# Shaping a minibinder against a NUDIX domain

The target, a NUDIX domain-containing protein from Methanobacteriales: MKNHPFRLVVRALIKNEKEHILVLKRSKHSRSNPGLWELPGGKVEPGEDFDNALVREIKEETGLDIFLIKALGVAQQDHPHRHSVHIIMQVQVESGEFKISEEHEDFKWVASEEIKTLKLANWLDTFLQNNCLD

The starting design, a 94-residue minibinder: NKLLKYMKDYLEVMKRILDQLKKKYKAGSKSAKSLIKVLFQAFAIVKKAFKKQAKEEEEEEEEDEEEYEEYLKLIEEDEKEFEKIKKEFEEEKQ

Predicted structure:
Amino acid sequence: MKNHPFRLVVRALIKNEKEHILVLKRSKHSRSNPGLWELPGGKVEPGEDFDNALVREIKEETGLDIFLIKALGVAQQDHPHRHSVHIIMQVQVESGEFKISEEHEDFKWVASEEIKTLKLANWLDTFLQNNCLD
Amino acid sequence: NKLLKYMKDYLEVMKRILDQLKKKYKAGSKSAKSLIKVLFQAFAIVKKAFKKQAKEEEEEEEEDEEEYEEYLKLIEEDEKEFEKIKKEFEEEKQ
Repeated sequence: MKNHPFRLVVRALIKNEKEHILVLKRSKHSRSNPGLWELPGGKVEPGEDFDNALVREIKEETGLDIFLIKALGVAQQDHPHRHSVHIIMQVQVESGEFKISEEHEDFKWVASEEIKTLKLANWLDTFLQNNCLD
Repeated sequence: NKLLKYMKDYLEVMKRILDQLKKKYKAGSKSAKSLIKVLFQAFAIVKKAFKKQAKEEEEEEEEDEEEYEEYLKLIEEDEKEFEKIKKEFEEEKQ
């Protein structure tokens, strides 16, 4: 009998002045969703407030300083070894110079109608089937 | 039992988020309303996943009925707490 851990992941919808959304391409060497496009973010660590977790991950991945505006929705992702629940949040950039980290191999600023043309991580693809990224 | 441990850990994270909402966000704000809505959706997803896995374990291995029932009680208690907080955030405007 095999039990799977449950994991909470926080994700940021970051828009620029053109209302384009920042997406990052996962490393082709990643254990899950290799080479697929996703929103920046990461898991909430034990004892960590969820907003601090999102701010920390975005700073690490993009160099940007952010604060939360609102939550947009939730997506479930099942893996052979874990269940992940992704909370997608709209954020505002306060400062910082964008610089992608080595954990991702590429980035794009895409119009919302264009995001579905990318090869998306499973959780994001599932989310977009029933939701919009406003 | 690993399933119970994982669920307890996850529920503690959810409870921390709710406490943070009460401390850092104003009831009735757009941020608070959106967060509480999304958190309820997330909790429902986890509850469904837990029930599915618990039933599969019950069918395939020796009975852990007492621990399963204990964990269902914990979920019900957390649901009551979530509903209470939801009402607080919907009723307080100032």

The binder meets the target with two helices. Helix 1 runs from the target's N-terminal residues to a patch formed by Asp49, Phe50 and Asp51. Helix 2 lies across strands carrying target Phe6, Ala71, Val74, His83 and Ile87.

All structures and outcomes here are model predictions, and experiments might show something different. Each round tests one binder substitution against the baseline, meaning the best design so far.

## Around target Ala71 and Phe6

Ser34, in helix 2, rests against target Lys70 and Ala71 and hydrogen-bonds to the Ala71 backbone. Is Ser34Ala a gain, a loss or no change? A large predicted loss. The variant has no reliable placement on the target. Alanine lacks the hydroxyl, so the backbone hydrogen bond probably helps locate this helix.

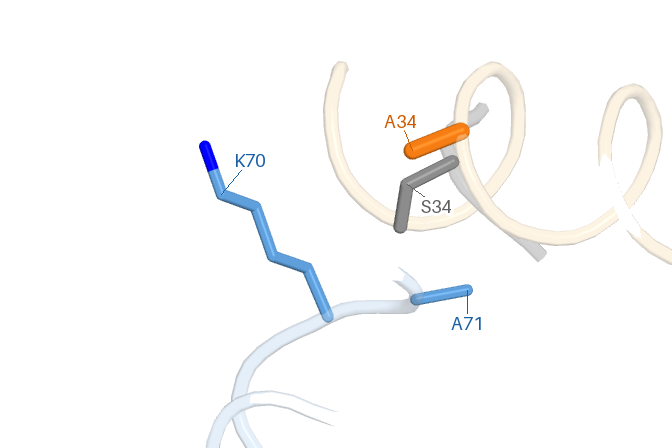
Ser34Ala beside target Lys70 and Ala71, with the old side chain gray, the new one orange and target residues blue. In every panel, a dashed line is a polar contact in that particular model; the text counts only contacts that most of the models share.

Tyr10, in helix 1, leans on target Phe6. By your best estimate, does Tyr10Phe strengthen, weaken or preserve binding? It weakens it, by the computed estimate. Phe10 keeps Phe6 and adds target Leu8, but binder Arg16 loses its hydrogen bond to Gly47 and its salt bridge to Asp49. Those losses may outweigh the extra packing, though the contacts do not show why removing a hydroxyl causes them.

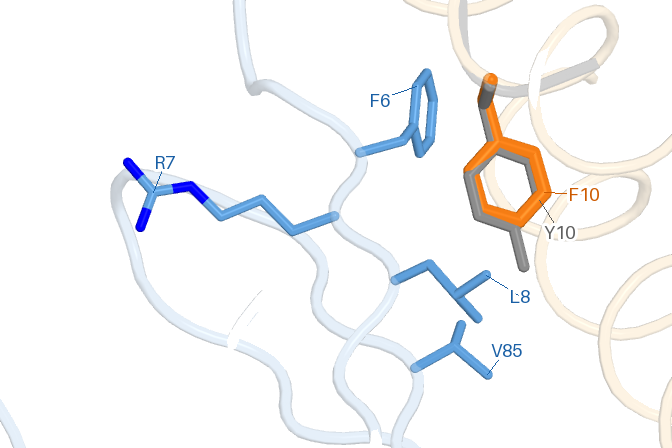
Tyr10Phe with target Phe6, Arg7, Leu8 and Val85.

Leu35, in helix 2, sits against target Phe50 and Ala71. Is Leu35Glu likely to improve, impair or maintain binding? It is predicted to impair it severely, leaving the binder's position uncertain. Burying a carboxylate against nonpolar groups is costly, and nearby target Asp51 may repel it too.

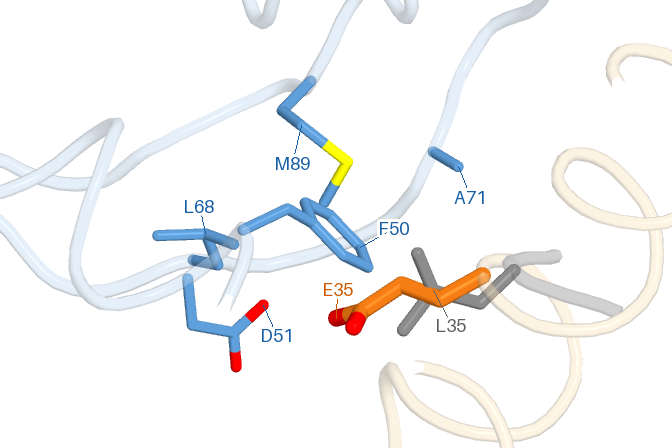
Leu35Glu among target Phe50, Asp51, Leu68, Ala71 and Met89.

## The target's N-terminal end

Tyr6, in helix 1, covers target Asn3, His4 and Pro5. Does Tyr6Arg undermine what the baseline does well? Yes, predicted binding falls, and no dependable arrangement emerges. A flat ring probably suits this stretch, especially the proline, better than a flexible, charged chain.

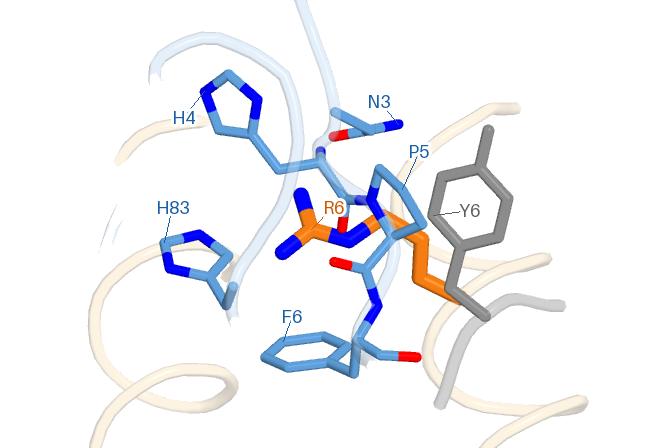
Tyr6Arg, laid onto the earlier design's pose, with target Asn3, His4, Pro5, Phe6 and His83.

Asn1, at the binder's tip, only grazes target Asn3. Does Asn1His hurt or help? Neither, as modelled, so Asn1 stays. The histidine makes no lasting contact with the target, suggesting that this position contributes little.

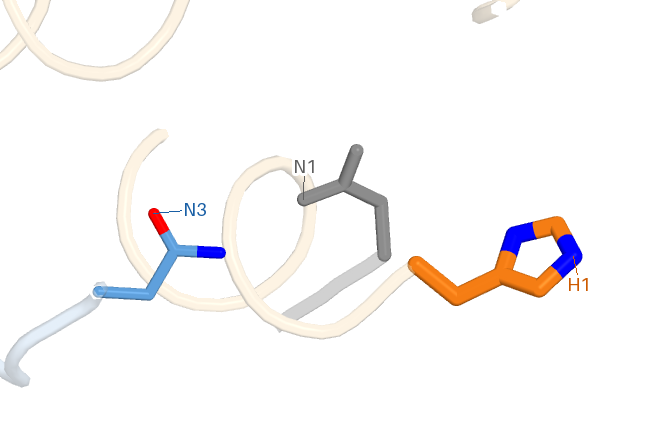
Asn1His near target Asn3.

Glu57, in helix 2, touches target Met1 and hydrogen-bonds to Asn3. Does the Glu57Asp variant outperform the baseline? No, it is predicted to underperform, and its docking becomes doubtful. Aspartate keeps the charge but is one carbon shorter, so it may fail to reach Asn3. It is also less favorable in a helix.

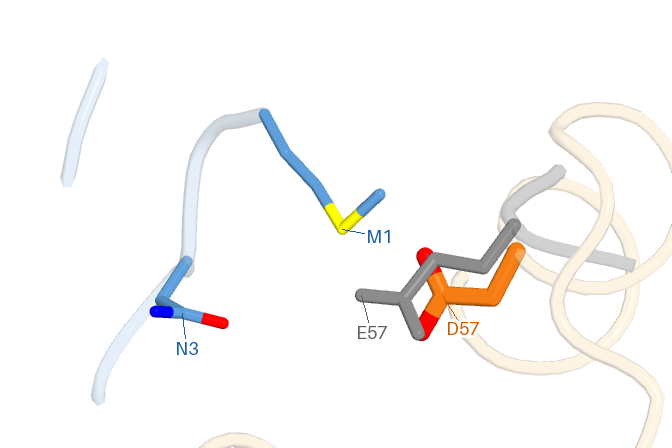
Glu57Asp with target Met1 and Asn3.

## Helix 1 beside target Asp49, Phe50 and Asp51

Ile17 presses against target Phe50. Does Ile17Leu bring a gain, a loss or no change? A heavy loss in predicted binding, with no convincing fit. The two residues are equal in size and both nonpolar, so the position of the branch presumably matters, either against Phe50 or within the binder.

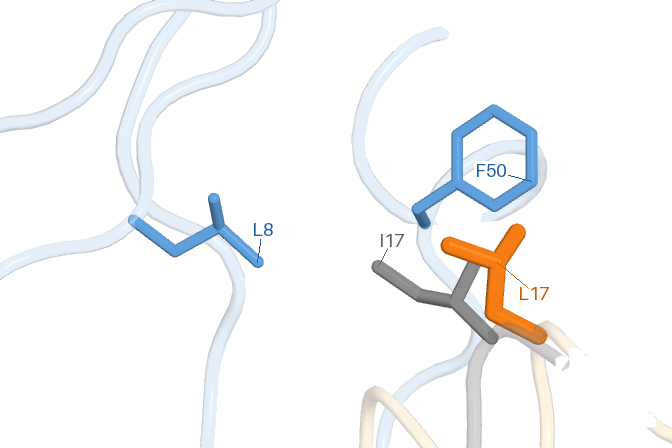
Ile17Leu with target Leu8 and Phe50.

Arg16 touches target Gly47, hydrogen-bonds to its backbone and forms a salt bridge with Asp49. Would you expect Arg16Tyr to strengthen, weaken or preserve binding? The prediction is that it strengthens it greatly, and this variant becomes the baseline.

Tyr16 nestles against target Leu8, Val44 and Glu48 and hydrogen-bonds to the backbone of Glu48 and Phe50. The binder shifts as well. Its Tyr6 trades target Asn3 and His4 for Phe6 and a hydrogen bond to His83, its Asp9 gains a backbone hydrogen bond with His4, and its Ile17 leaves Phe50. A ring that covers nonpolar surface while its hydroxyl pairs with backbone is plausibly worth more than the salt bridge.

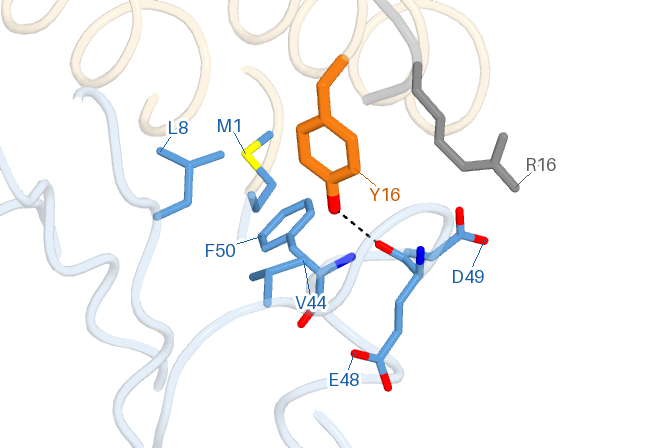
Arg16Tyr, with the old binder laid onto the new pose, among target Leu8, Val44, Glu48, Asp49 and Phe50.

Gln20 lies against target Asp49 and Phe50, hydrogen-bonding to Asp49 and to the Phe50 backbone. Should Gln20Met improve, impair or maintain binding? It is expected to impair it badly, and the model cannot place the binder with confidence. Methionine has similar reach but no amide, which suggests that packing cannot replace these hydrogen bonds.

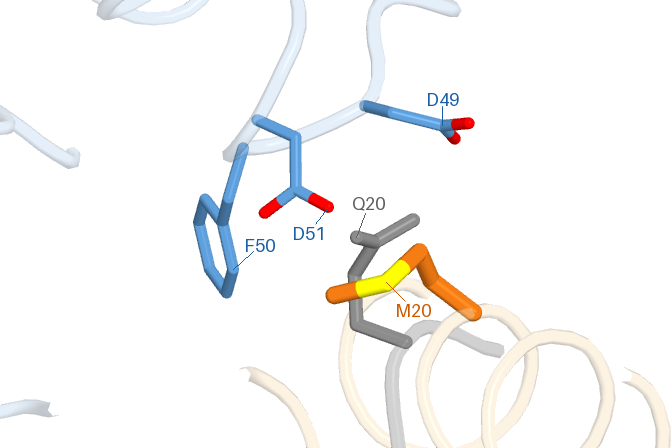
Gln20Met with target Asp49, Phe50 and Asp51.

Lys24 forms a salt bridge with target Asp51. Does Lys24Trp undercut the baseline? No, it keeps pace in the prediction, and Lys24 is retained. Trp24 spreads over target Phe50, Asp51 and Leu68, while binder Lys23 takes up a salt bridge with Asp51 and Tyr6 loses its bond to His83. The new packing and the neighboring lysine seem to make up for what is lost.

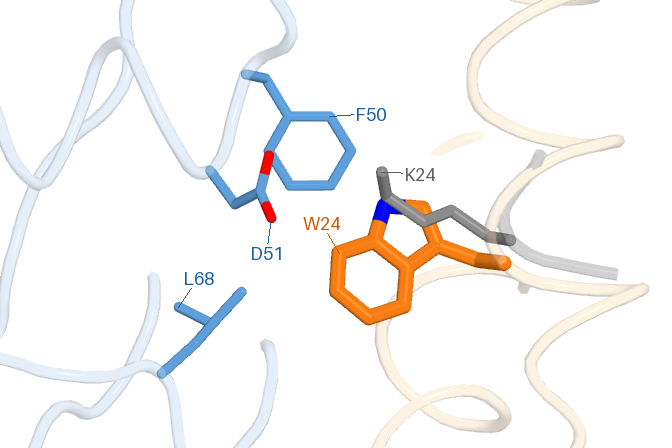
Lys24Trp with target Phe50, Asp51 and Leu68.

Gln20 still holds its hydrogen bonds to target Asp49 and the Phe50 backbone. Does Gln20Asn hurt or help? It hurts predicted binding a great deal, and the complex has no trustworthy geometry. Asparagine keeps the amide on a shorter stem. Taken with the methionine result, this implies that the site needs both the polar group and the length to deliver it.

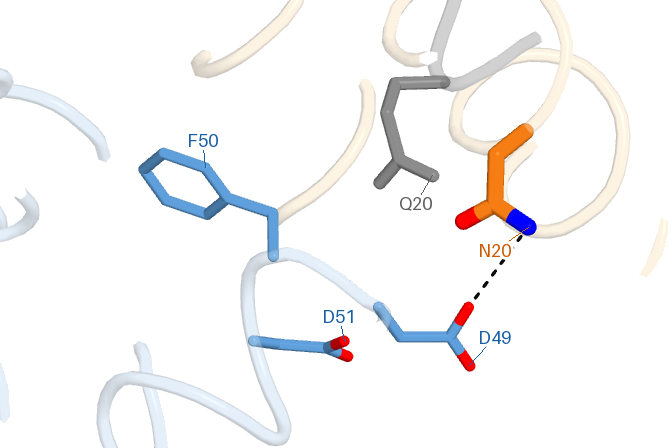
Gln20Asn with target Asp49, Phe50 and Asp51.

## Helix 2 across the strands

Gln41 rests on target Val74. Does Gln41Arg outperform the baseline? No, its computed binding is far poorer, with no clear way of docking. A longer, charged side chain may be hard to accommodate over the valine, though that single contact explains little.

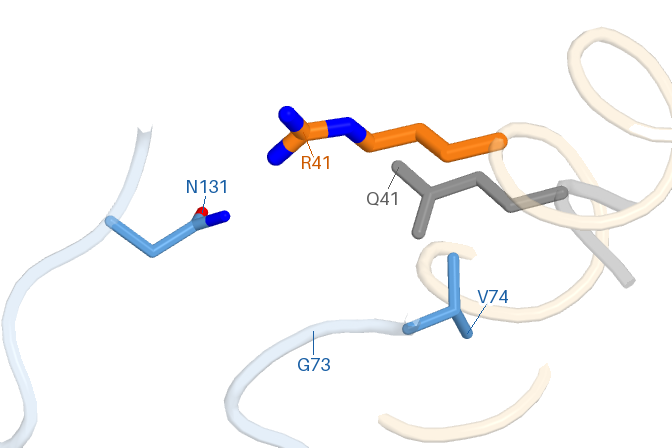
Gln41Arg with target Gly73, Val74 and Asn131.

Ile45 fits against target Val74, Gln76 and Val85. Gain, loss or no change from Ile45Met? A steep predicted loss, and the binder's placement becomes unreliable. Compact, branched isoleucine probably matches this surface better than a longer, more flexible chain.

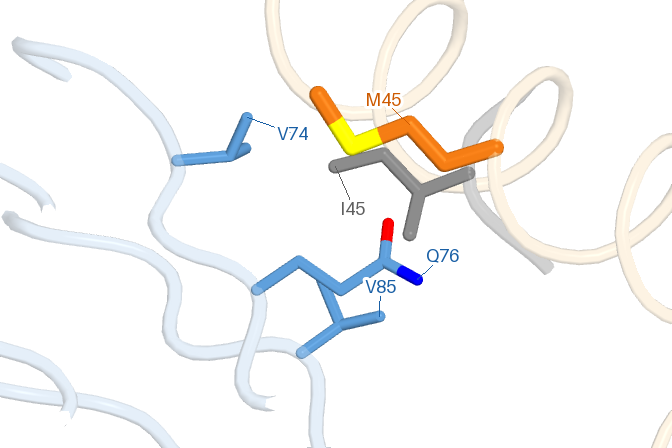
Ile45Met with target Val74, Gln76 and Val85.

The binder's own Phe50 meets target Phe6. What is your estimate for Phe50Met: stronger, weaker or preserved binding? Much weaker, according to the model. Met50 keeps no consistent hold on the target. Binder Tyr6 also loses target Phe6 and His83, and Ile45 loses Val85. The ring appears to support a cluster of contacts around Phe6.

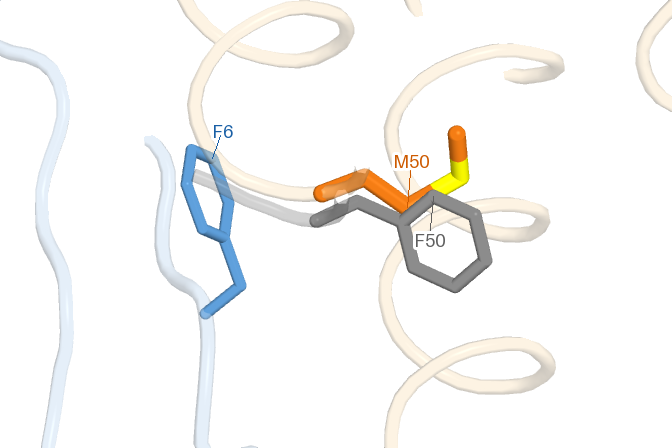
Binder substitution Phe50Met beside target Phe6.

Val46 also touches target Phe6. Is Val46Phe likely to improve, impair or maintain binding? It improves predicted binding, and joins Arg16Tyr in the baseline. Phe46 keeps Phe6 and extends to target Arg7, Leu8, His83 and Val85. The ring seems to fill space that valine leaves open, outweighing the loss of the Tyr6 bond to His83 and the Ile45 contact with Val74.

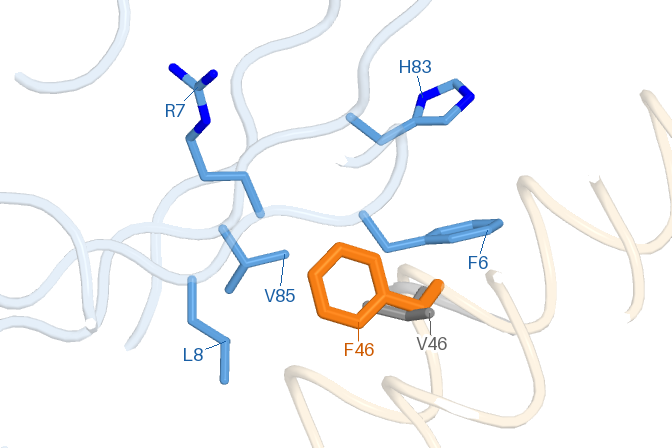
Val46Phe among target Phe6, Arg7, Leu8, His83 and Val85.

Ala49 now sits against target His83. Does Ala49Lys undermine the baseline's fit? Yes, predicted binding drops sharply, and no credible bound arrangement is found. There is probably too little room here for a long, charged side chain.

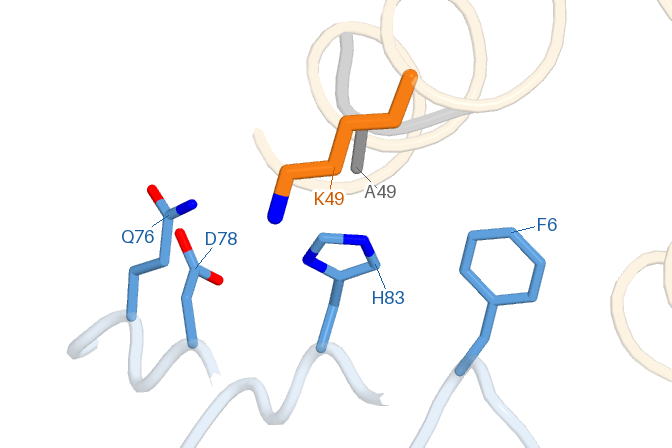
Ala49Lys, laid onto the earlier design's pose, with target Phe6, Gln76, Asp78 and His83.

Ala42 contacts target Val85. Does Ala42Asn hurt or help? It hurts considerably in the prediction. Asn42 touches target Val74 instead, and the binder moves. Its Tyr6 leaves target Pro5 and Phe6 for Gln76 and Asp78, and its Asp9 loses the hydrogen bond with His4. A larger, polar group likely prevents the helix from seating closely over Val85.

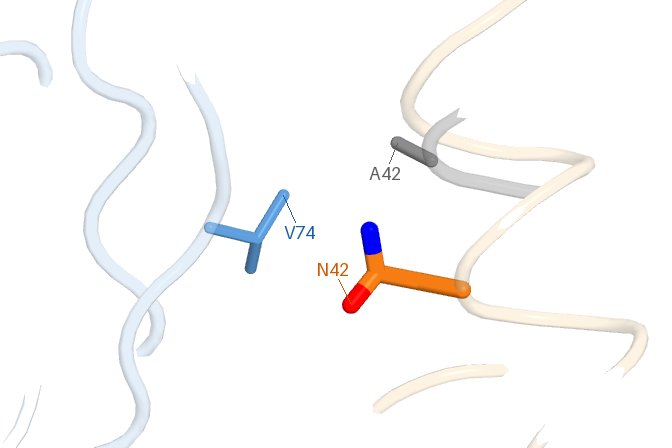
Ala42Asn, with the old binder laid onto the new pose, beside target Val74.

## The whole complex

The best design carries Arg16Tyr and Val46Phe. It is predicted to bind far better than the starting design, and its interface is modelled with confidence.

Its sequence: NKLLKYMKDYLEVMKYILDQLKKKYKAGSKSAKSLIKVLFQAFAIFKKAFKKQAKEEEEEEEEDEEEYEEYLKLIEEDEKEFEKIKKEFEEEKQ

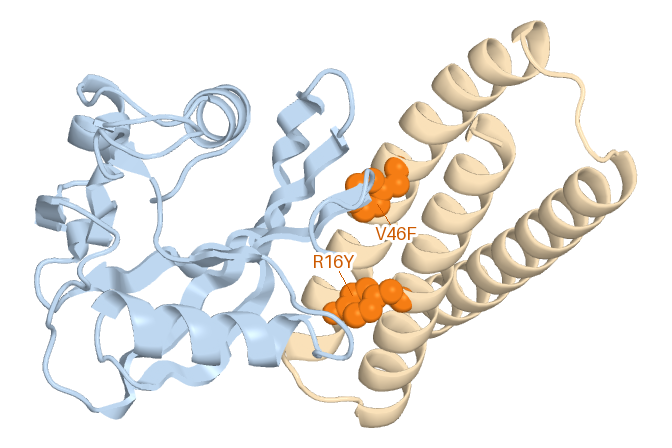
The final complex, with the target pale blue, the binder pale orange and the side chains that differ from the start as orange spheres.

## What this target wants

The predictions favor aromatic rings around target Phe6 and Leu8, supplied by binder Tyr6, Tyr10, Tyr16, Phe46 and Phe50. Tyr16 also reaches the target backbone, as do Gln20 and Ser34. Those two positions appear to need a full-length amide and a small hydroxyl-bearing side chain, respectively.

Between these anchors, the predictions favor close nonpolar fits: Leu35 against target Phe50, Ile45 over Val85, and small alanines at 42 and 49. Ile17 and Glu57 are preferred to their near relatives, although both were tested only in the starting design. Positions 1 and 24 each tolerate the alternative tried.

The changes to avoid, by these predictions, are new charges or polar bulk at 35, 41, 42 and 49, flexible chains in place of rings or branched residues, and shortened or missing hydrogen-bonding groups.